Biochemist: The target is a WYL domain-containing protein from Methanobacterium, possibly just one domain of it: MKNVICSAIQSKKMIKFNYEDSARVAEPYCYGESKTGNEFLRAFQVKGKSKSGKPVGWKLFRASKIKSVAVTDKYFVIGHHYSKEPVIKNSHCCIKL

The starting binder is an antibody Fv, numbered sequentially along each chain: VH: EVQLVQSGGGLVQPGRSLRLSCTASGFTFSSYGMSWVRQAPGKGLEWVGFIRSKFEGGTTEYAASVKGRFTISRDDSKSIAYLQMNSLKTEDTAVYYCTRGITPLDYWGQGTLVTVSS VL: DVVMTQSPLSLPVTPGEPASISCRSSQSLLKSGTLNYLDWYLQKPGQSPQLLIYLASNRESGVPDRFSGSGSGTDFTLKISRVEAEDVGVYYCMQHVQGYPYTFGPGTKVDIK

Folding the sequences together gives this model.
Amino acid sequence: MKNVICSAIQSKKMIKFNYEDSARVAEPYCYGESKTGNEFLRAFQVKGKSKSGKPVGWKLFRASKIKSVAVTDKYFVIGHHYSKEPVIKNSHCCIKL
Amino acid sequence: EVQLVQSGGGLVQPGRSLRLSCTASGFTFSSYGMSWVRQAPGKGLEWVGFIRSKFEGGTTEYAASVKGRFTISRDDSKSIAYLQMNSLKTEDTAVYYCTRGITPLDYWGQGTLVTVSS
Amino acid sequence: DVVMTQSPLSLPVTPGEPASISCRSSQSLLKSGTLNYLDWYLQKPGQSPQLLIYLASNRESGVPDRFSGSGSGTDFTLKISRVEAEDVGVYYCMQHVQGYPYTFGPGTKVDIK
């Protein structure tokens, strides 16, 4: 999973995955570890469900809940006021601006 | 290490069929589309077609020169992409490459020579 | 279909000197206002092609920083700031602006003088 997500970040490709039993499409920006070693994905969701009621926007996805990840054939433009995620302390891969 | 190892190929007569295989390792095959590109001897590169991941519907697209004759398929359980080539013509003579991705084509197999000749 | 041309078709080089390869398209490759759907590949002698640059200017992981891509719309350039002997081969541009079909340029053969 890390290698698929990092590949998509490096290629600026949207990813598709299941999260908490619902399909999501998102622009992946940064994948890494918290202080406690848990892995997270910072991504801008463009399609899918949301517990917050905002299906489009910045999300922090726990890697342990991400399933069936695939690289789509759609590129994204870096934007949406991207800022570093303070929860991610040790990055594996992040988008280069 | 990402690897694409190709097999199949050889000399066939016009009108016959041949199937090429591309065995993937070192990455999650089912998470990616796969493409085929060919190169006639002494010539440039020509896109043949691609197959999307099953999560993108597993759909295929082909260059006009091969559409209706060639079929791209995949077996995710074996991590193999296939190119079925039917009704082969002499102008199909080329080295055939499998590649990872729809675009960019970031990893390439070693190539397999197909010669179509009487 | 989008027709791709390259100039020059043959480029003799001296190691240590810069090199520049032009690629032109019959239609604009600019999409979404900022993305140019143009990739560059290198095929070294006896080898499979390898990705160098994607989306006009993004260097693929592991590609030396002496390679750079630029341009927009219909006019694109690949530059090598200081040519090395290992850089010999054929350089291809490829467009994918409409998703498919893809079309490659005819190639530019870079060789040592």

Where does it sit?

Structural biologist: Across a target helix bearing Val4, Ser7, Gln10 and Ser11, the nearby Lys12, Lys13 and Lys16, and loop residues from Ser68 to Val77. All structures and binding effects here are computed, not measured.

Biochemist: The first trial makes light-chain Y37P and L55A, where both original residues rest against target Tyr75. Would you expect that to destabilise the complex?

Structural biologist: Yes, it is likely greatly destabilised relative to the start, our first reference. No reliable pose emerges, perhaps because Tyr75 loses two packing partners at once.

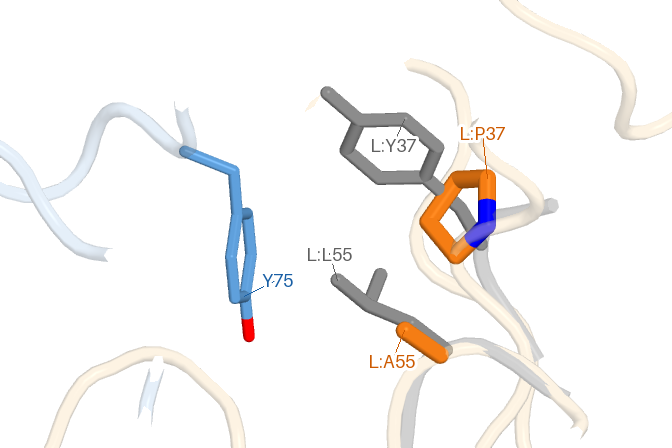
Light-chain Y37P and L55A overlaid on the reference pose by target Tyr75, with old side chains gray, new ones orange and target residues blue. Each close-up shows one of several predicted models, with close polar atoms joined by dashes; the discussion ignores those that don't recur across predictions.

Biochemist: Could heavy-chain S31K with light-chain Y54L and L55G weaken the interaction?

Structural biologist: Ser31 touches target Val4 and hydrogen-bonds to the Val69 and Val71 backbones. Tyr54 meets target Gln10 and Ser11, and Leu55 meets Tyr75. Yes, this likely weakens it severely. The pose becomes uncertain; lysine may crowd a snug site, while the other mutations remove packing surface.

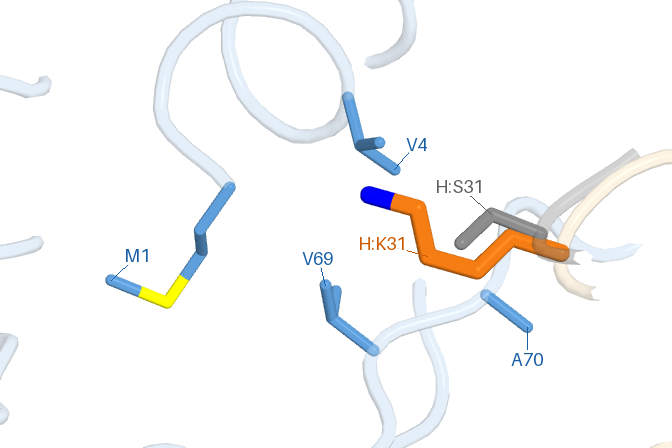
Heavy-chain S31K overlaid on the reference pose near target Val4, Val69 and Ala70.

Biochemist: Heavy-chain F55P with T103S would impair recognition. True?

Structural biologist: Phe55 lies against target Ser68 and Ala70, its backbone bonding to Lys16, and Thr103 hydrogen-bonds to target Lys13 and Tyr75. Not true; predicted recognition improves, making this the reference. The hydrogen bonds survive, but Pro55 loses Ser68 and heavy-chain Ile102 eases off target Asp73. The contacts don't explain the gain.

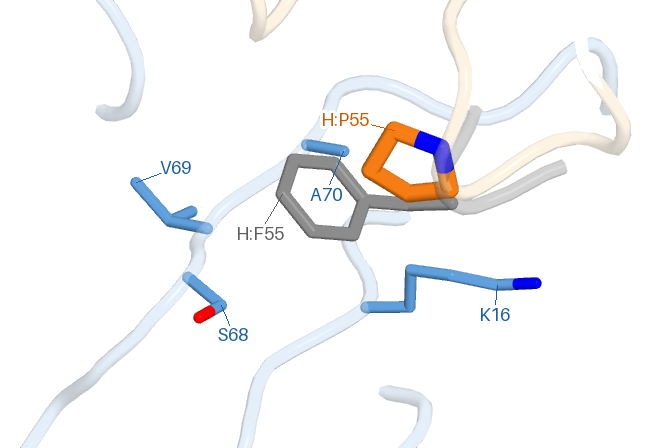
Heavy-chain F55P beside target Lys16, Ser68 and Ala70.

Biochemist: Would heavy-chain P55F with light-chain L55V tighten or loosen the grip?

Structural biologist: The proline contacts target Lys16 and Ala70, and the leucine Tyr75. The grip should loosen sharply, with no dependable pose. Valine may reach Tyr75 less well in this setting, though neither mutation is tested alone.

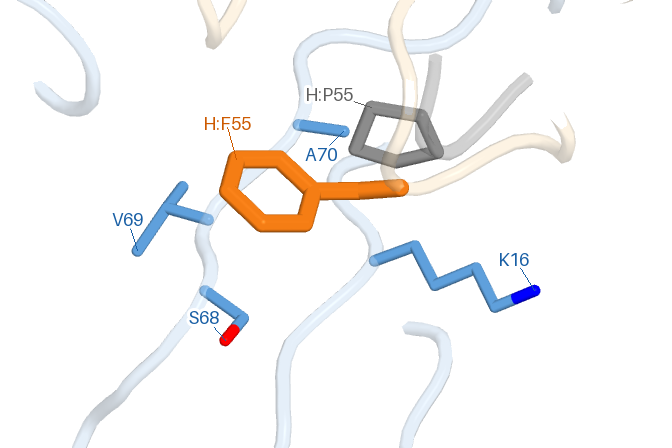
Heavy-chain P55F beside target Lys16, Ser68 and Ala70.

Biochemist: What is the net effect of heavy-chain R100N with light-chain L55I and S61P?

Structural biologist: Arg100 grazes target Ser7, Leu55 meets Tyr75, and Ser61 rests against Gln10. A large net loss in binding is predicted. The binder has no clear placement, so the cause stays open.

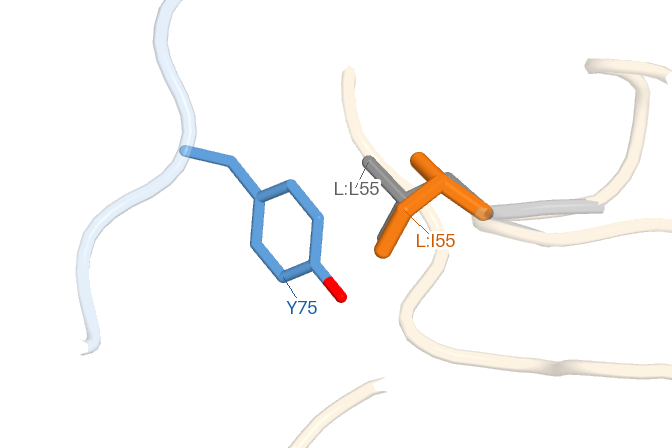
Light-chain L55I overlaid on the reference pose by target Tyr75.

Biochemist: Would you expect heavy-chain S103D with light-chain G33D to destabilise the complex?

Structural biologist: Ser103 hydrogen-bonds to target Lys13 and Tyr75, while Gly33 makes no lasting contact. Yes, it is likely much destabilised, and the pose is unresolved. With these neighbours, aspartate may disturb the serine's bonds without compensation.

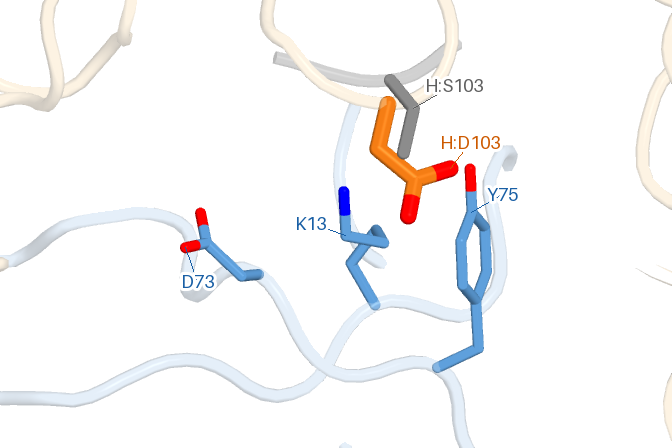
Heavy-chain S103D overlaid on the reference pose near target Lys13, Asp73 and Tyr75.

Biochemist: Could heavy-chain G26F, T28I and S31P weaken the interaction?

Structural biologist: Gly26 and Thr28 brush target Asn3 and Val4 respectively, and Ser31 bonds to the target loop's backbone. Yes, they likely weaken it greatly, leaving no trustworthy pose. Proline lacks both serine's hydroxyl and its backbone NH, which could undo that pairing.

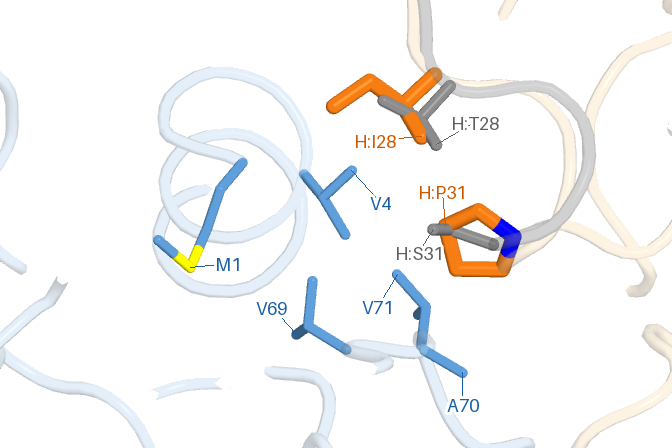
Heavy-chain S31P and T28I overlaid on the reference pose near target Val4, Val69 and Val71.

Biochemist: Heavy-chain I102S with light-chain S61L would impair recognition. True?

Structural biologist: Ile102 just reaches target Asp73, and Ser61 touches Gln10. Not true; predicted recognition stays about steady, and the reference stands. Ser102 gains a hydrogen bond to target Lys13 while Leu61 loses Gln10, so the effects may cancel.

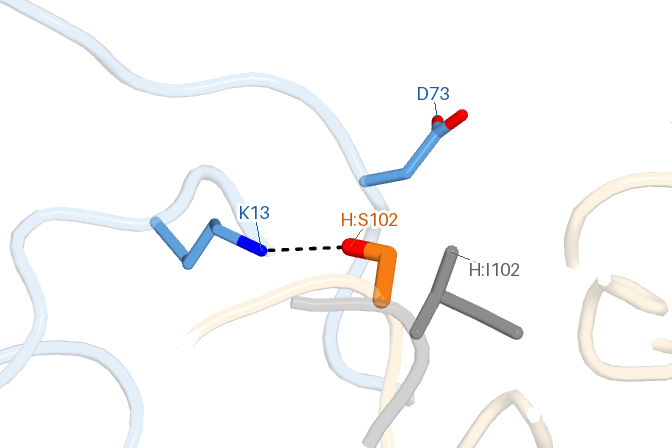
Heavy-chain I102S beside target Lys13 and Asp73.

Biochemist: Would heavy-chain R100Q with P104W tighten or loosen the grip?

Structural biologist: Arg100 skims target Ser7, and Pro104 nestles against Ser11 and Tyr75. It should loosen considerably. No convincing pose remains; tryptophan's rigid rings may be too bulky there.

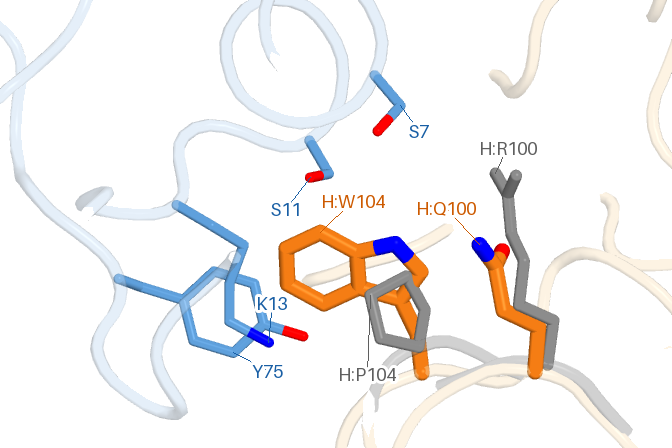
Heavy-chain P104W and R100Q overlaid on the reference pose near target Ser7, Ser11 and Tyr75.

Biochemist: What is the net effect of heavy-chain R52K, E56Q and I102Y?

Structural biologist: Arg52 forms a salt bridge with target Asp73, which Ile102 grazes. Glu56 pairs with target Lys16 and touches Thr72, but sits near the like-charged Asp73. Expect a large net loss, with no settled pose. Lysine keeps the charge, but may not reproduce arginine's geometry, and glutamine gives up a salt bridge.

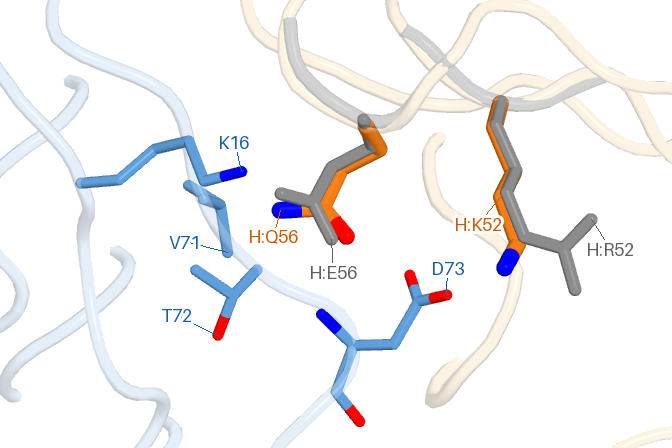
Heavy-chain E56Q and R52K overlaid on the reference pose near target Lys16, Thr72 and Asp73.

Biochemist: Would you expect heavy-chain S31R with P104W to destabilise the complex?

Structural biologist: Ser31 holds target Val4, Val69 and Val71, and Pro104 meets Ser11 and Tyr75. Yes, it is likely severely destabilised. Placement is unreliable, plausibly because both mutations force large side chains into small spaces.

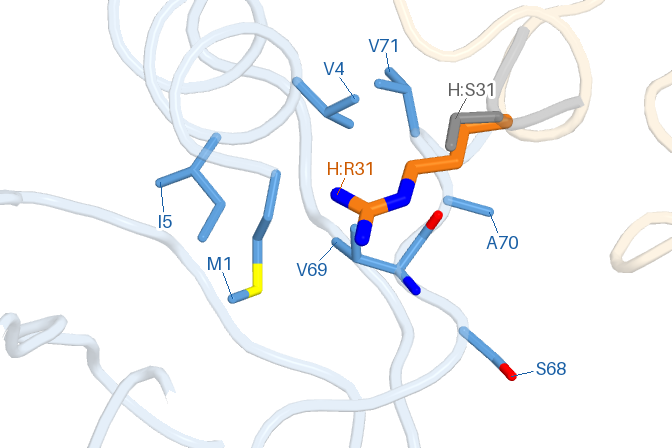
Heavy-chain S31R overlaid on the reference pose near target Val4, Val69 and Val71.

Biochemist: Could heavy-chain P55F with light-chain G33D weaken the interaction?

Structural biologist: Pro55 contacts target Lys16 and Ala70; Gly33 has no regular partner. Unlikely; the pair should strengthen it, and both join heavy-chain Ser103 in the reference. Phe55 keeps those contacts and regains target Ser68, while Asp33 brushes Val77. The extra packing may help, but each mutation also appeared in a much poorer variant, so context seems to matter.

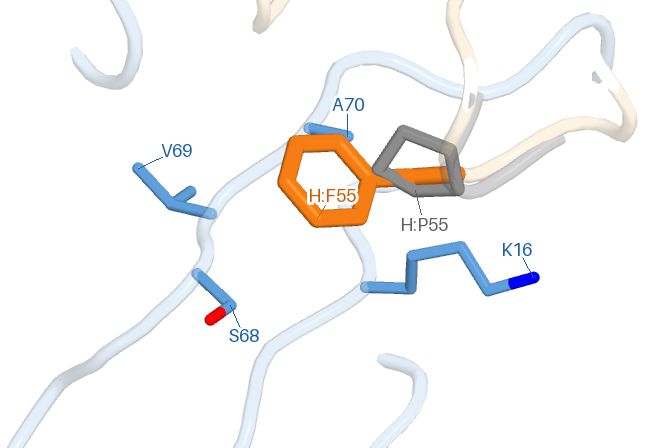
Heavy-chain P55F with target Lys16, Ser68, Val69 and Ala70.

Biochemist: Heavy-chain E56A with P104W would impair recognition. True?

Structural biologist: Glu56 engages target Lys16 and Thr72, and Pro104 lies against Ser11 and Tyr75. True, predicted recognition is badly impaired, with no firm pose. Tryptophan at 104 recurs in these losses, suggesting crowding, although alanine also removes a salt bridge.

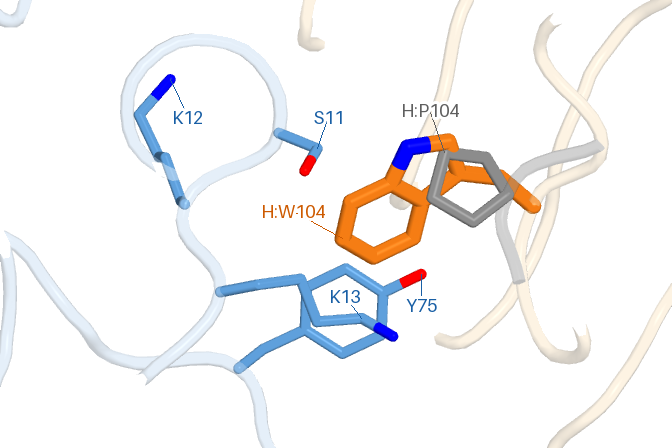
Heavy-chain P104W overlaid on the reference pose near target Ser11, Lys13 and Tyr75.

Biochemist: Would light-chain Y37R with R59L tighten or loosen the grip?

Structural biologist: Tyr37 presses against target Tyr75, and Arg59 skims Gln10. It should loosen. Arg37 only grazes Tyr75, Leu59 has no stable contact, and heavy-chain Pro104 loses target Ser11. Arginine probably substitutes poorly for the aromatic ring.

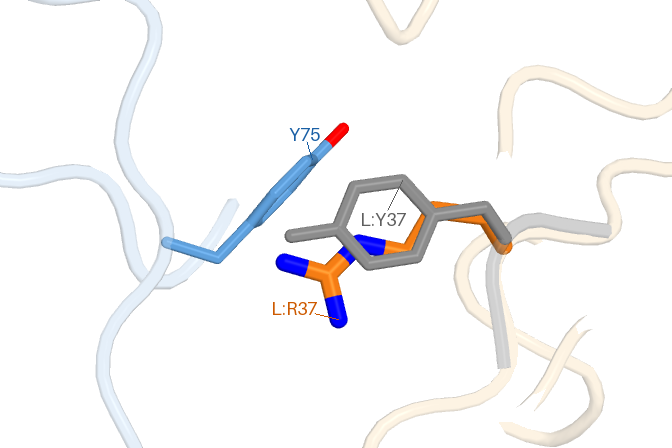
Light-chain Y37R beside target Tyr75.

Biochemist: What is the net effect of light-chain Y54W with N58S?

Structural biologist: Both original residues hydrogen-bond to target Lys12; Tyr54 also bonds to the target's Gln10 backbone and touches Ser11. A large net loss is predicted, and the pose is doubtful. Tryptophan lacks the hydroxyl and serine is shorter, so this polar network may unravel.

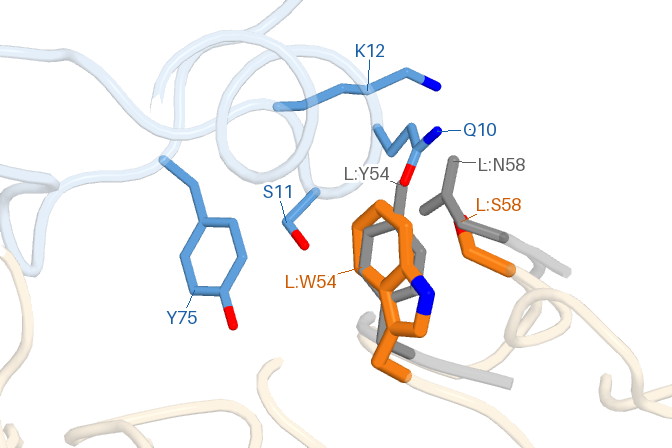
Light-chain Y54W and N58S beside target Gln10, Ser11, Lys12 and Tyr75.

Biochemist: Would you expect heavy-chain R52Q with light-chain N58S to destabilise the complex?

Structural biologist: Arg52 pairs with target Asp73, and Asn58 bonds to Lys12. Yes, it is likely strongly destabilised, without a credible pose. Neutral glutamine cannot keep the salt bridge, though the serine may share the blame.

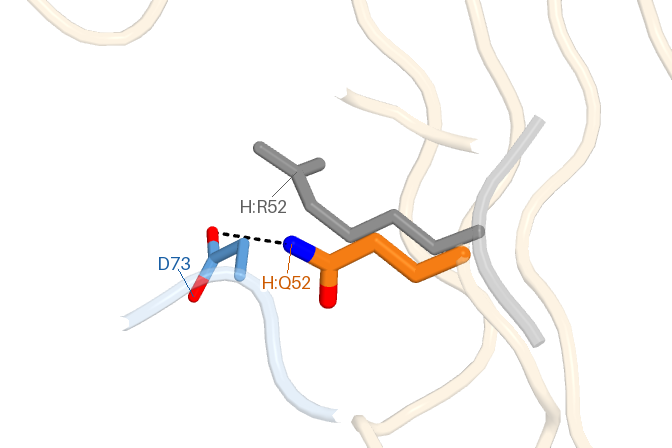
Heavy-chain R52Q beside target Asp73.

Biochemist: Could heavy-chain S31V and S103Q with light-chain L55F weaken the interaction?

Structural biologist: Ser31 bonds to target Val69 and Val71, and Ser103 to Lys13 and Tyr75, which Leu55 also touches. Yes, they likely weaken it drastically. The pose is unclear; a lost hydroxyl at 31 and added bulk around Tyr75 could both contribute.

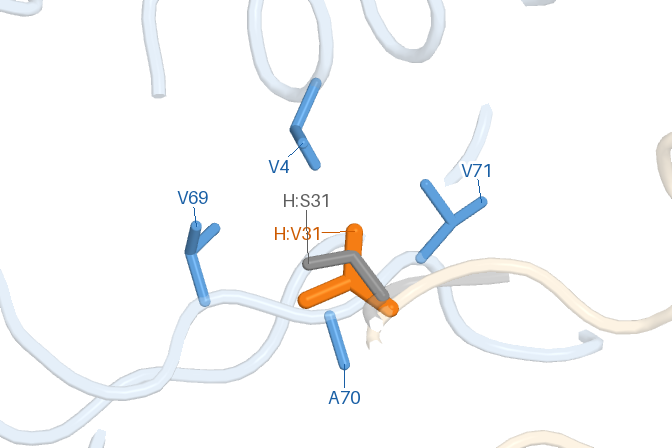
Heavy-chain S31V overlaid on the reference pose near target Val4, Val69 and Val71.

Biochemist: Heavy-chain S103D and P104K with light-chain L55V would impair recognition. True?

Structural biologist: All three original residues contact target Tyr75; Ser103 also bonds to Lys13, and Pro104 touches Ser11. Not true; predicted recognition improves greatly, giving a new reference. Asp103 trades the serine's hydrogen bonds for a salt bridge with target Lys13 and packing against Asp73. Lys104 keeps Ser11 but leaves Tyr75, which Val55 still touches and light-chain Tyr54 now joins.

Elsewhere, heavy-chain Glu56 gains packing with target Ala70 and Ile102 with Asp73, while heavy-chain Phe55 loses it with Ala70, and Tyr32 with Val4 and Ser7. S103D and L55V both appeared in poor variants, so replacing proline may let the loop settle differently, with lysine offsetting the added negative charge. No variant isolates that effect.

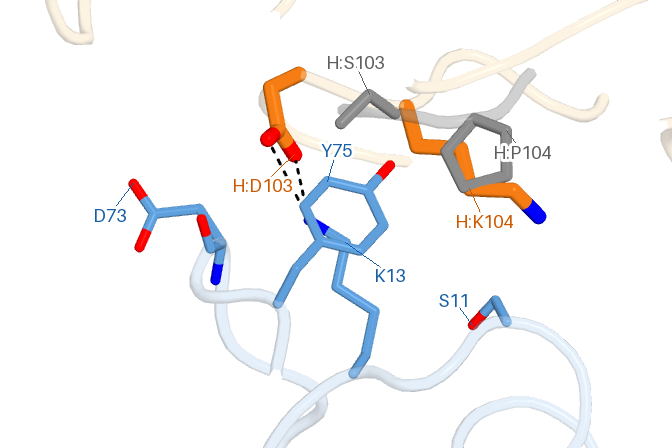
Heavy-chain S103D and P104K beside target Ser11, Lys13, Asp73 and Tyr75.

Biochemist: Which design is best overall?

Structural biologist: That one, with a confidently modelled interface and far better predicted binding than the start. It carries heavy-chain T103D and P104K and light-chain G33D and L55V: VH: EVQLVQSGGGLVQPGRSLRLSCTASGFTFSSYGMSWVRQAPGKGLEWVGFIRSKFEGGTTEYAASVKGRFTISRDDSKSIAYLQMNSLKTEDTAVYYCTRGIDKLDYWGQGTLVTVSS VL: DVVMTQSPLSLPVTPGEPASISCRSSQSLLKSDTLNYLDWYLQKPGQSPQLLIYVASNRESGVPDRFSGSGSGTDFTLKISRVEAEDVGVYYCMQHVQGYPYTFGPGTKVDIK

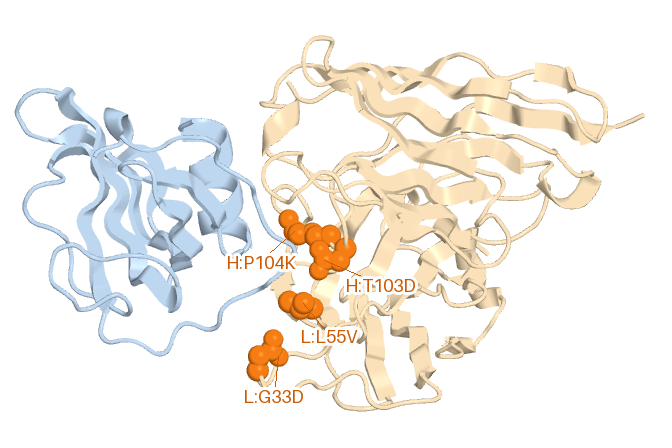
The final complex, with the target pale blue, the binder pale orange and side chains that differ from the start as orange spheres.

Biochemist: So what does this target want from a binder?

Structural biologist: The predictions favor a small hydrogen-bonding serine at heavy-chain 31 against the target loop's backbone, with heavy-chain Tyr32 bonding to target Ser7. They favor complementary charges: heavy-chain Arg52 for target Asp73, and heavy-chain Asp103 for target Lys13, the latter when accompanied by heavy-chain Lys104 and light-chain Val55. Target Tyr75 is best surrounded by aromatic and aliphatic side chains, here light-chain Leu35, Tyr37, Tyr54 and Val55, with Tyr54 also bonding to the target's Gln10 backbone.

They argue against tryptophan at heavy-chain 104, and against replacing heavy-chain Ser31 or Arg52 or light-chain Tyr37, Tyr54 or Asn58. Those warnings all come from combined mutations, so judge each side chain together with its neighbours.